User: The target is a DUF3077 domain-containing protein from Pseudomonas: MDFYLKPTPEKETSDKPNTIFRIAPDVDSECLLANLSENLASANAMISDLAFDLEGSRRHVALGILQVIEVSELLANRALDIVEVR
The starting design is an 82-residue minibinder: SRRIWRGFFRHLAARARRYKEEGDLEAARIVEEMLEAKKSGRESVTITLDDGRKFVIDLSKLRSPSGFLAALLDVIEAARRQ

Computed backbone of the complex, before any changes:
Amino acid sequence: MDFYLKPTPEKETSDKPNTIFRIAPDVDSECLLANLSENLASANAMISDLAFDLEGSRRHVALGILQVIEVSELLANRALDIVEVR
Amino acid sequence: SRRIWRGFFRHLAARARRYKEEGDLEAARIVEEMLEAKKSGRESVTITLDDGRKFVIDLSKLRSPSGFLAALLDVIEAARRQ
């Protein structure tokens, strides 16, 4: 299934008919960003669990990866908020 | 915005259970006390180790899961020394 490179035809069912504006096809983008955010949250949990089992420099690397994932989560959630403006 | 802390807290609770199952009751307690203090919105928590040593953790400076986890692991590591 290809839900991003082959978007379905635009659904014109947004929240209201408006002859001045075309309804932006944000459904695929919103779904994609929501899934991205969920995957990043899962990665956060997995690397956090790994950090408990590491020490020294390897633990510091895992915590660094966690920080990268955290920033990525914030970016994804911000993009999702922008797309979800209602 | 989304609460990235929700999944992180759930994971910490699971780790505390794992420590209990392994018999590491002090590590489990440290996780539980820091977790509960952060969830309750406290600005600090005092962790008293089994040997009487005390660690005061400034939770208001731990604004991310990575910072919180680093502090938590430091306390556990310190508890295992001596």
Where do they meet?

Advisor: On a helical face of the target, where nonpolar residues such as Phe52, Leu63 and Leu66 lie among charged ones such as Asp49, Arg59, Glu70 and Glu73. Every structure and binding outcome here is computed, not measured.

User: Starting from that design, is binder Ile76 to Val expected to enhance or reduce affinity?

Advisor: It is expected to reduce it. Ile76, in helix 3, only grazes target Phe52, and the shorter valine has no lasting contact, so even that touch may matter. The starting design remains the current lead.

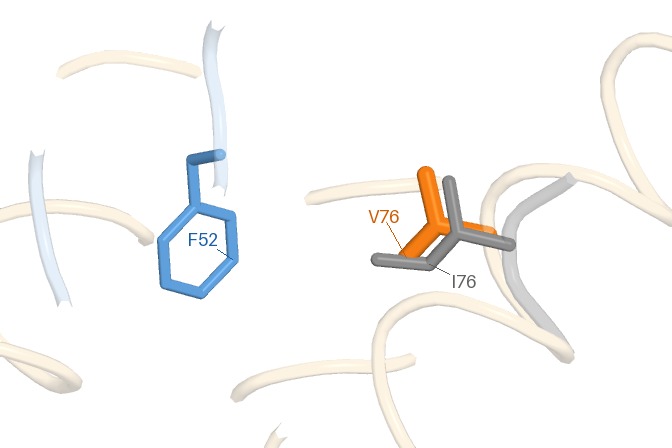
Ile76 to Val beside target Phe52, with the old side chain gray, the new one orange and target residues blue. Dashes in these pictures mark polar contacts in a single prediction; the discussion ignores those that don't recur across predictions.

User: Would Gly7 to Arg with Val31 to Ile compromise the binder's hold?

Advisor: Unlikely; the predicted hold tightens greatly. Gly7 in helix 1 offers no steady contact, whereas arginine lies against target Ala41 and forms a salt bridge with Glu73. In helix 2, isoleucine turns a glancing touch on target Phe52 into packing. Binder Ser66 loses contact with target Gln67. This step cannot divide the credit, and both mutations enter the current lead.

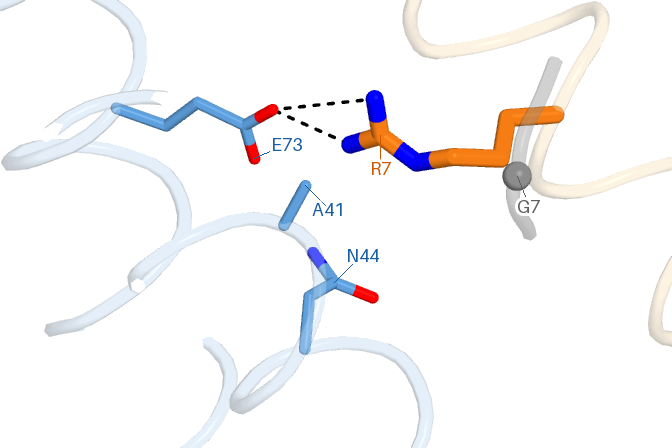
Gly7 to Arg with target Ala41, Asn44 and Glu73.

User: Is Arg7 to Ile with Glu77 to Gln a favourable change?

Advisor: No, it is predicted to be unfavourable. Isoleucine gives up the bridge to target Glu73 and scarcely reaches Ala41, while in helix 3 the salt bridge to target Arg59 becomes a hydrogen bond. Binder Arg3 picks up target Glu38, apparently without compensating.

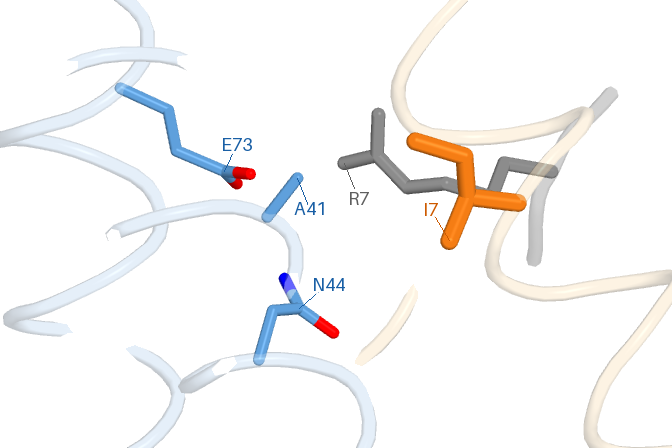
Arg7 to Ile with target Ala41, Asn44 and Glu73.

User: Would Arg15 to Ser bind better or worse than the current lead?

Advisor: Far worse, by prediction. From helix 1, Arg15 pairs with target Asp49 and Asp53, hydrogen-bonds to the Asp49 backbone and rests on Phe52. The serine variant has no reliable pose, plausibly because it lacks both the charge and the reach.

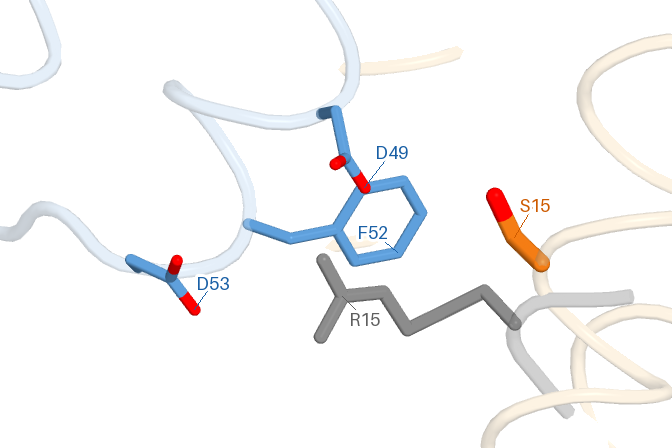
Arg15 to Ser with target Asp49, Phe52 and Asp53.

User: How does Leu69 to Asn alter recognition of the target?

Advisor: Predicted recognition worsens sharply. Leu69, in helix 3, nestles against target Ser48, Phe52 and Leu63. With asparagine the binder cannot be placed confidently; a polar amide probably suits this largely greasy spot poorly.

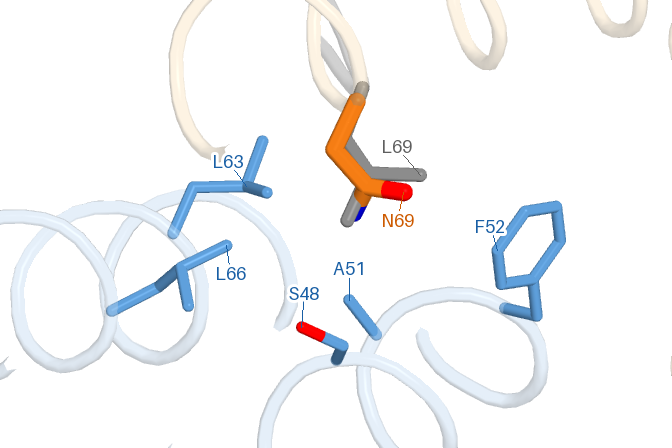
Leu69 to Asn with target Ser48, Phe52 and Leu63.

User: Is Ser66 to Arg expected to enhance or reduce affinity?

Advisor: It is expected to reduce it. Ser66, in helix 3, touches target Leu66 and hydrogen-bonds to Glu70 through both side chain and backbone. Arginine keeps the backbone bond and loses the other, adding packing on target Leu63 and Gln67 and a hydrogen bond to Gln67. Extra contact need not mean a better fit.

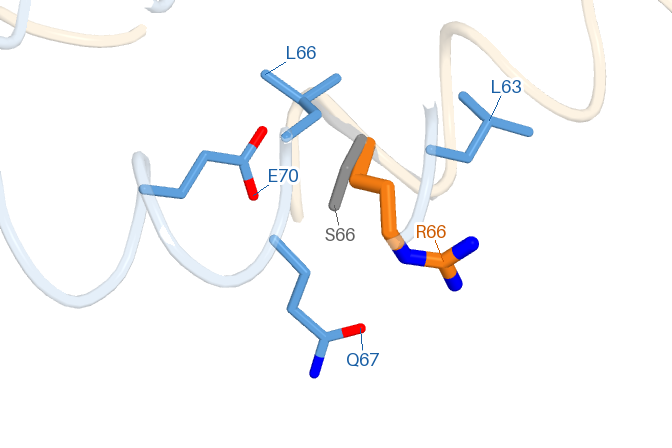
Ser66 to Arg with target Leu63, Leu66, Gln67 and Glu70.

User: Would Leu69 to Val compromise the hold?

Advisor: Yes, the predictions suggest severely. Valine still meets target Phe52 and Leu63 but no longer Ser48. Taken with the asparagine result, this suggests the position needs leucine's length and shape as well as its nonpolar character.

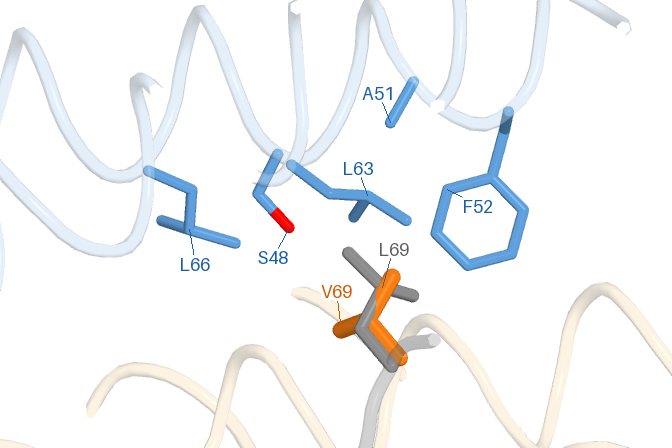
Leu69 to Val with target Ser48, Phe52 and Leu63.

User: Is Tyr19 to Thr favourable for binding?

Advisor: No, it is predicted to be strongly unfavourable. Tyr19 in helix 1 packs against target Phe52, and the threonine variant has no trustworthy pose. A short, branched side chain probably cannot replace the broad aromatic surface.

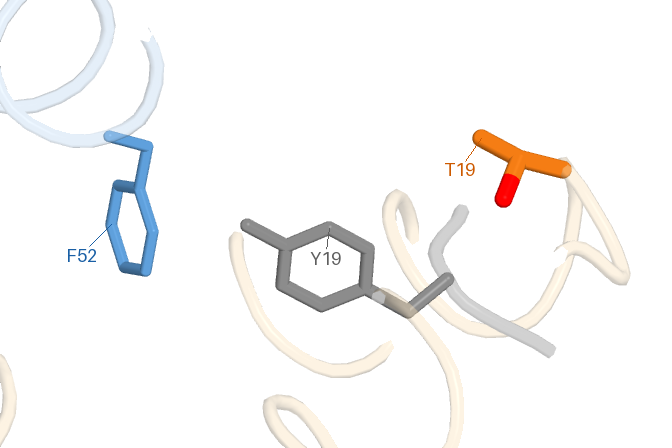
Tyr19 to Thr beside target Phe52, with the variant laid onto the earlier design's pose.

User: Would Ser66 to Lys bind better or worse?

Advisor: Worse, in the prediction. Like arginine, lysine spreads over target Leu63, Leu66 and Gln67 and keeps only the backbone's hydrogen bond to Glu70. Neither forms a salt bridge with that acid, so a long, positive side chain may simply be ill placed here.

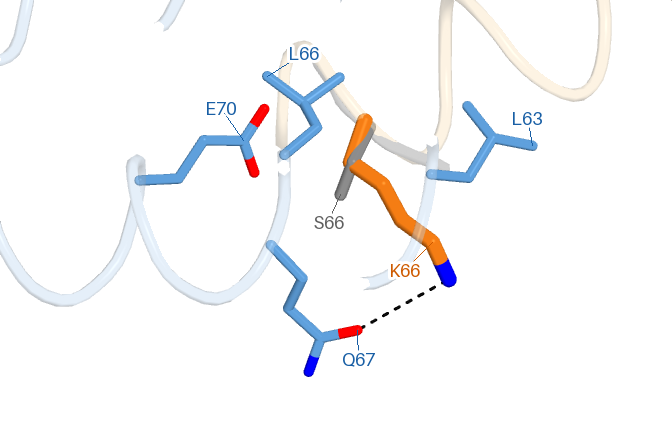
Ser66 to Lys with target Leu63, Leu66, Gln67 and Glu70.

User: How does Ile4 to Tyr with Arg18 to His alter recognition?

Advisor: Modelled recognition becomes much worse. Both sit in helix 1. Ile4 leans on target Glu73 and Leu74, but tyrosine only brushes Glu73. Histidine, shorter than arginine and mostly uncharged, loses the salt bridge to target Asp49. Either loss could be responsible.

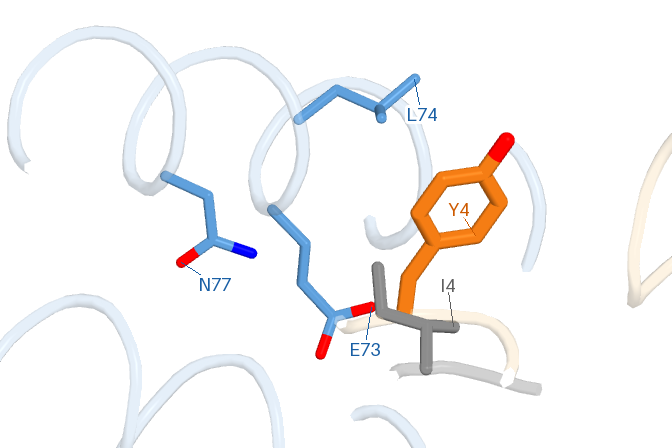
Ile4 to Tyr with target Glu73, Leu74 and Asn77.

User: Is Arg7 to Leu with Leu72 to Phe expected to enhance or reduce affinity?

Advisor: A large reduction is expected, and no dependable pose emerges. Leucine cannot form arginine's salt bridge with target Glu73. Leu72 in helix 3 already presses on target Phe52, where a bulkier ring might crowd the fit, but the effects cannot be separated.

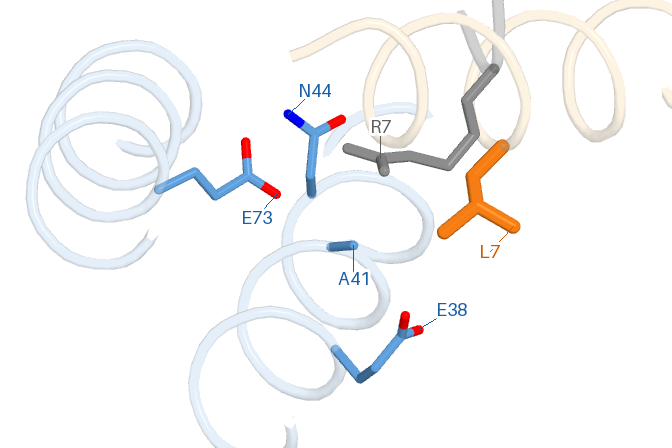
Arg7 to Leu with target Glu38, Ala41, Asn44 and Glu73.

User: Would Ile31 back to Val compromise the hold?

Advisor: Unlikely; the predicted hold stays about the same, although valine loses the packing on target Phe52. That points to Arg7 as the main source of the earlier gain. The current lead keeps Ile31.

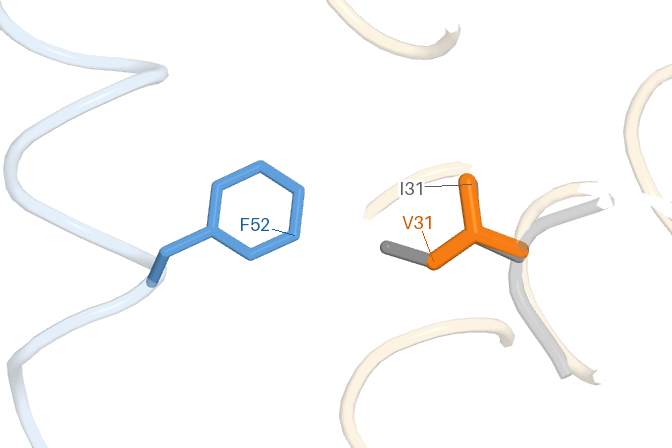
Ile31 to Val beside target Phe52.

User: Is Asp74 to Gln favourable?

Advisor: No, the prediction is unfavourable. Binder Asp74, in helix 3, only skims target Arg59, and glutamine makes no steady contact. Losing a negative charge near that arginine may matter, though so faint a contact explains little.

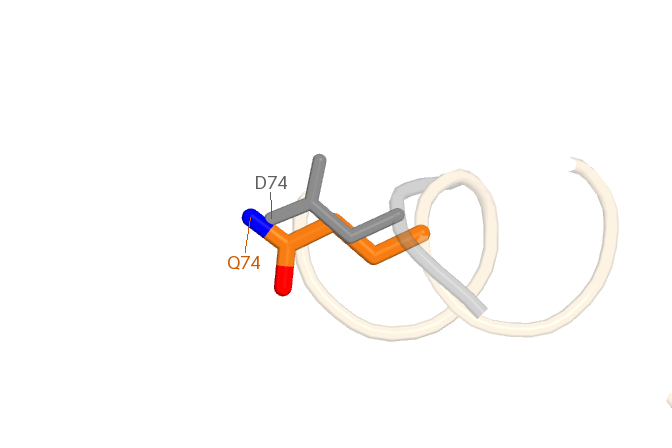
Asp74 to Gln, with no target residue close enough to be drawn.

User: Would Ile31 to Val with Pro65 to Phe bind better or worse?

Advisor: Neither; predicted binding is about the same. Valine barely reaches target Phe52. In helix 3, Pro65 rests on target Glu70, and phenylalanine adds packing on Leu66 and a backbone hydrogen bond to Glu70. Meanwhile binder Ser66 regains target Gln67 but loses its side-chain bond to Glu70. These shifts may cancel, and neither mutation is kept.

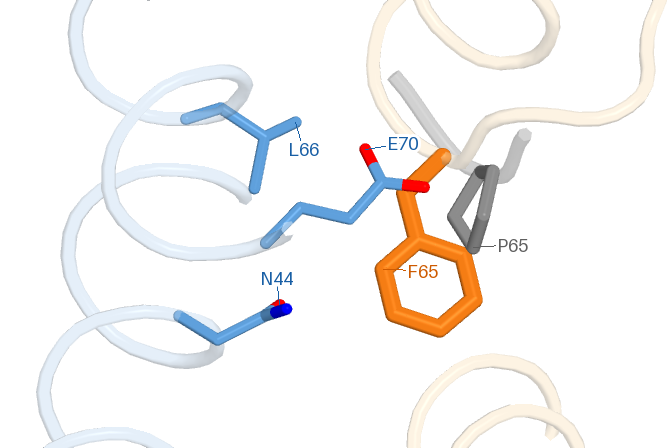
Pro65 to Phe with target Asn44, Leu66 and Glu70.

User: How does Arg15 to Ile with Ser66 to Asn alter recognition?

Advisor: Predicted recognition deteriorates badly. Isoleucine touches target Asp49 and Phe52 but loses all of arginine's polar interactions. Asparagine trades the hydrogen bonds to target Glu70 for bonding with Gln67, and binder Ile76 settles onto target Phe52. Losing Arg15 fits the earlier serine result, although both mutations may contribute.

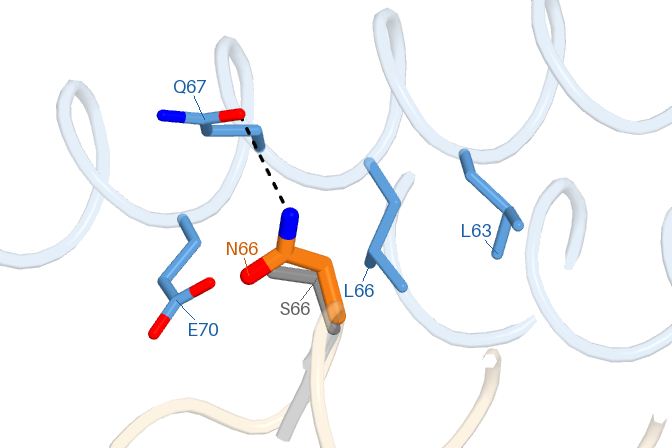
Ser66 to Asn with target Leu63, Leu66, Gln67 and Glu70.

User: Is Arg7 to Val with Glu77 to Ala expected to enhance or reduce affinity?

Advisor: It is expected to reduce it greatly. Valine keeps contact with target Ala41 but cannot pair with Glu73, and alanine lets go of target Arg59. The drop exceeds that with isoleucine and glutamine, perhaps because glutamine still offers a hydrogen bond, though both positions differ.

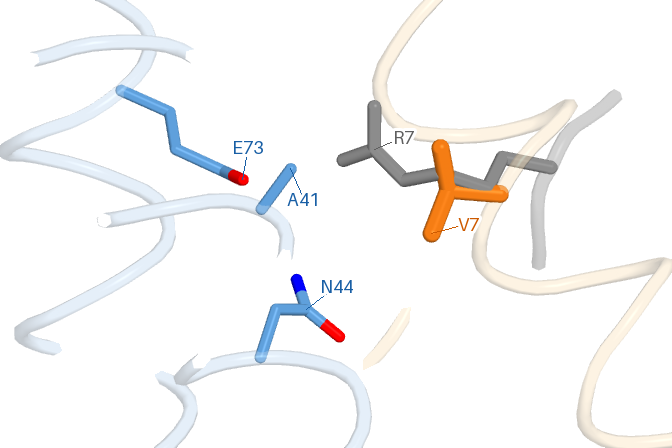
Arg7 to Val with target Ala41, Asn44 and Glu73.

User: Would Leu12 to Arg with Tyr19 to Lys compromise the hold?

Advisor: Yes, the predicted hold is far weaker, with no convincing pose. Both original helix 1 residues lie against target Phe52, so charged side chains probably spoil the nonpolar surroundings of its ring.

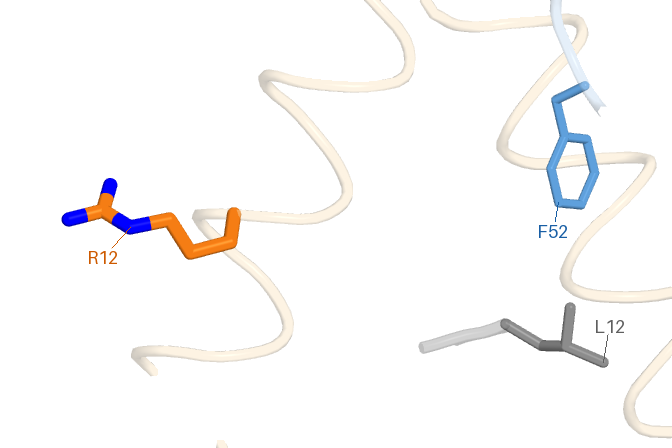
Leu12 to Arg beside target Phe52, with the variant laid onto the earlier design's pose.

User: Is Ile4 to Met favourable?

Advisor: Yes, it is predicted to be favourable. Methionine retains isoleucine's packing on target Glu73 and Leu74 and extends it to Glu70. Its flexible, unbranched chain may follow this surface better than isoleucine or a rigid tyrosine ring. Met4 joins the current lead.

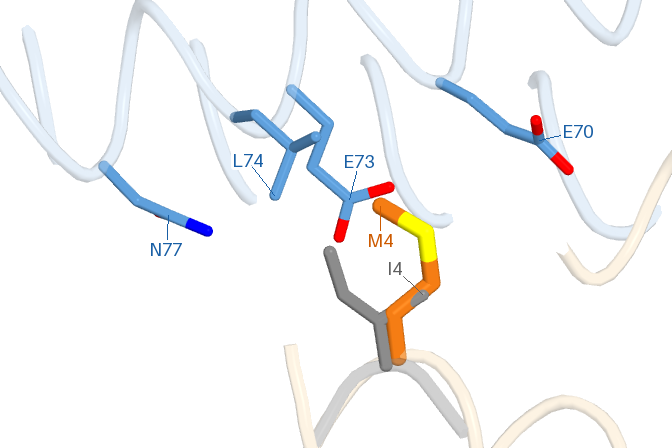
Ile4 to Met with target Glu70, Glu73, Leu74 and Asn77.

User: Would Pro65 to Gln bind better or worse than the current lead?

Advisor: Better, by prediction, so Gln65 is kept. Glutamine still rests on target Glu70, and its backbone NH, which proline lacks, bonds to that residue. Its side chain also hydrogen-bonds to target Asn44. Phenylalanine makes the backbone bond without an overall gain, so the Asn44 link may be the difference.

Other contacts shift too. Binder Arg7 switches from target Glu73 to Glu38. Binder Ser66 exchanges its side-chain bond to target Glu70 for one to the Leu63 backbone, and touches Gln67. Losing that Glu70 bond is therefore unlikely to be the whole reason larger residues fare poorly at position 66.

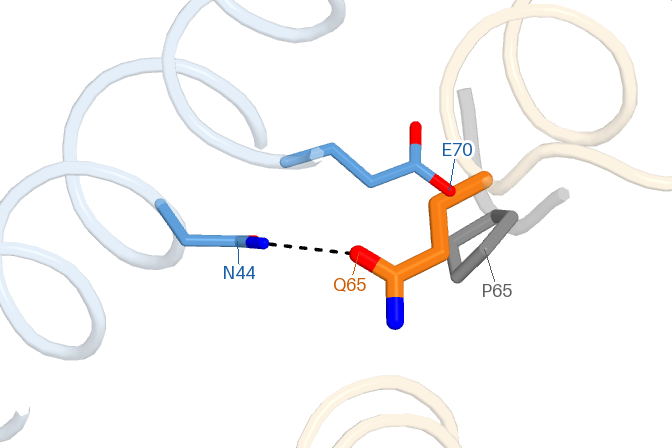
Pro65 to Gln with target Asn44 and Glu70.

User: Which design is best overall?

Advisor: The one carrying Ile4 to Met, Gly7 to Arg, Val31 to Ile and Pro65 to Gln. It has a confidently modelled interface and is predicted to bind far better than the start.

Its sequence is: SRRMWRRFFRHLAARARRYKEEGDLEAARIIEEMLEAKKSGRESVTITLDDGRKFVIDLSKLRSQSGFLAALLDVIEAARRQ

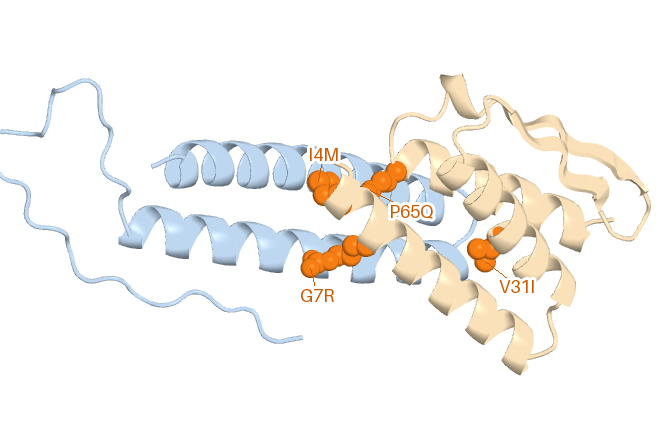
The whole final complex, with the target pale blue, the binder pale orange and side chains that differ from the start as orange spheres.

User: What does this target want from a binder?

Advisor: The predictions favour a close nonpolar fit around target Phe52, supplied by binder Leu12, Tyr19, Leu69, Leu72 and Leu73. Leucine at 69 and tyrosine at 19 look especially important, isoleucine beats valine at 76, and position 31 accepts either.

Around that core they favour complementary charges: binder Arg15 for target Asp49 and Asp53, Arg7 for target Glu38 or Glu73, and acidic Asp74 near target Arg59. Binder Arg18, facing target Asp49, and Glu77, facing Arg59, fit this pattern, though neither is changed alone. Near target Glu70, they favour flexible methionine at binder position 4, hydrogen-bonding glutamine at 65 and small serine at 66.

They argue against shortened, polar or charged replacements in the core, stripping the charge from binder Arg7 or Arg15, and long, positive side chains at binder position 66, even when these add contact with the target.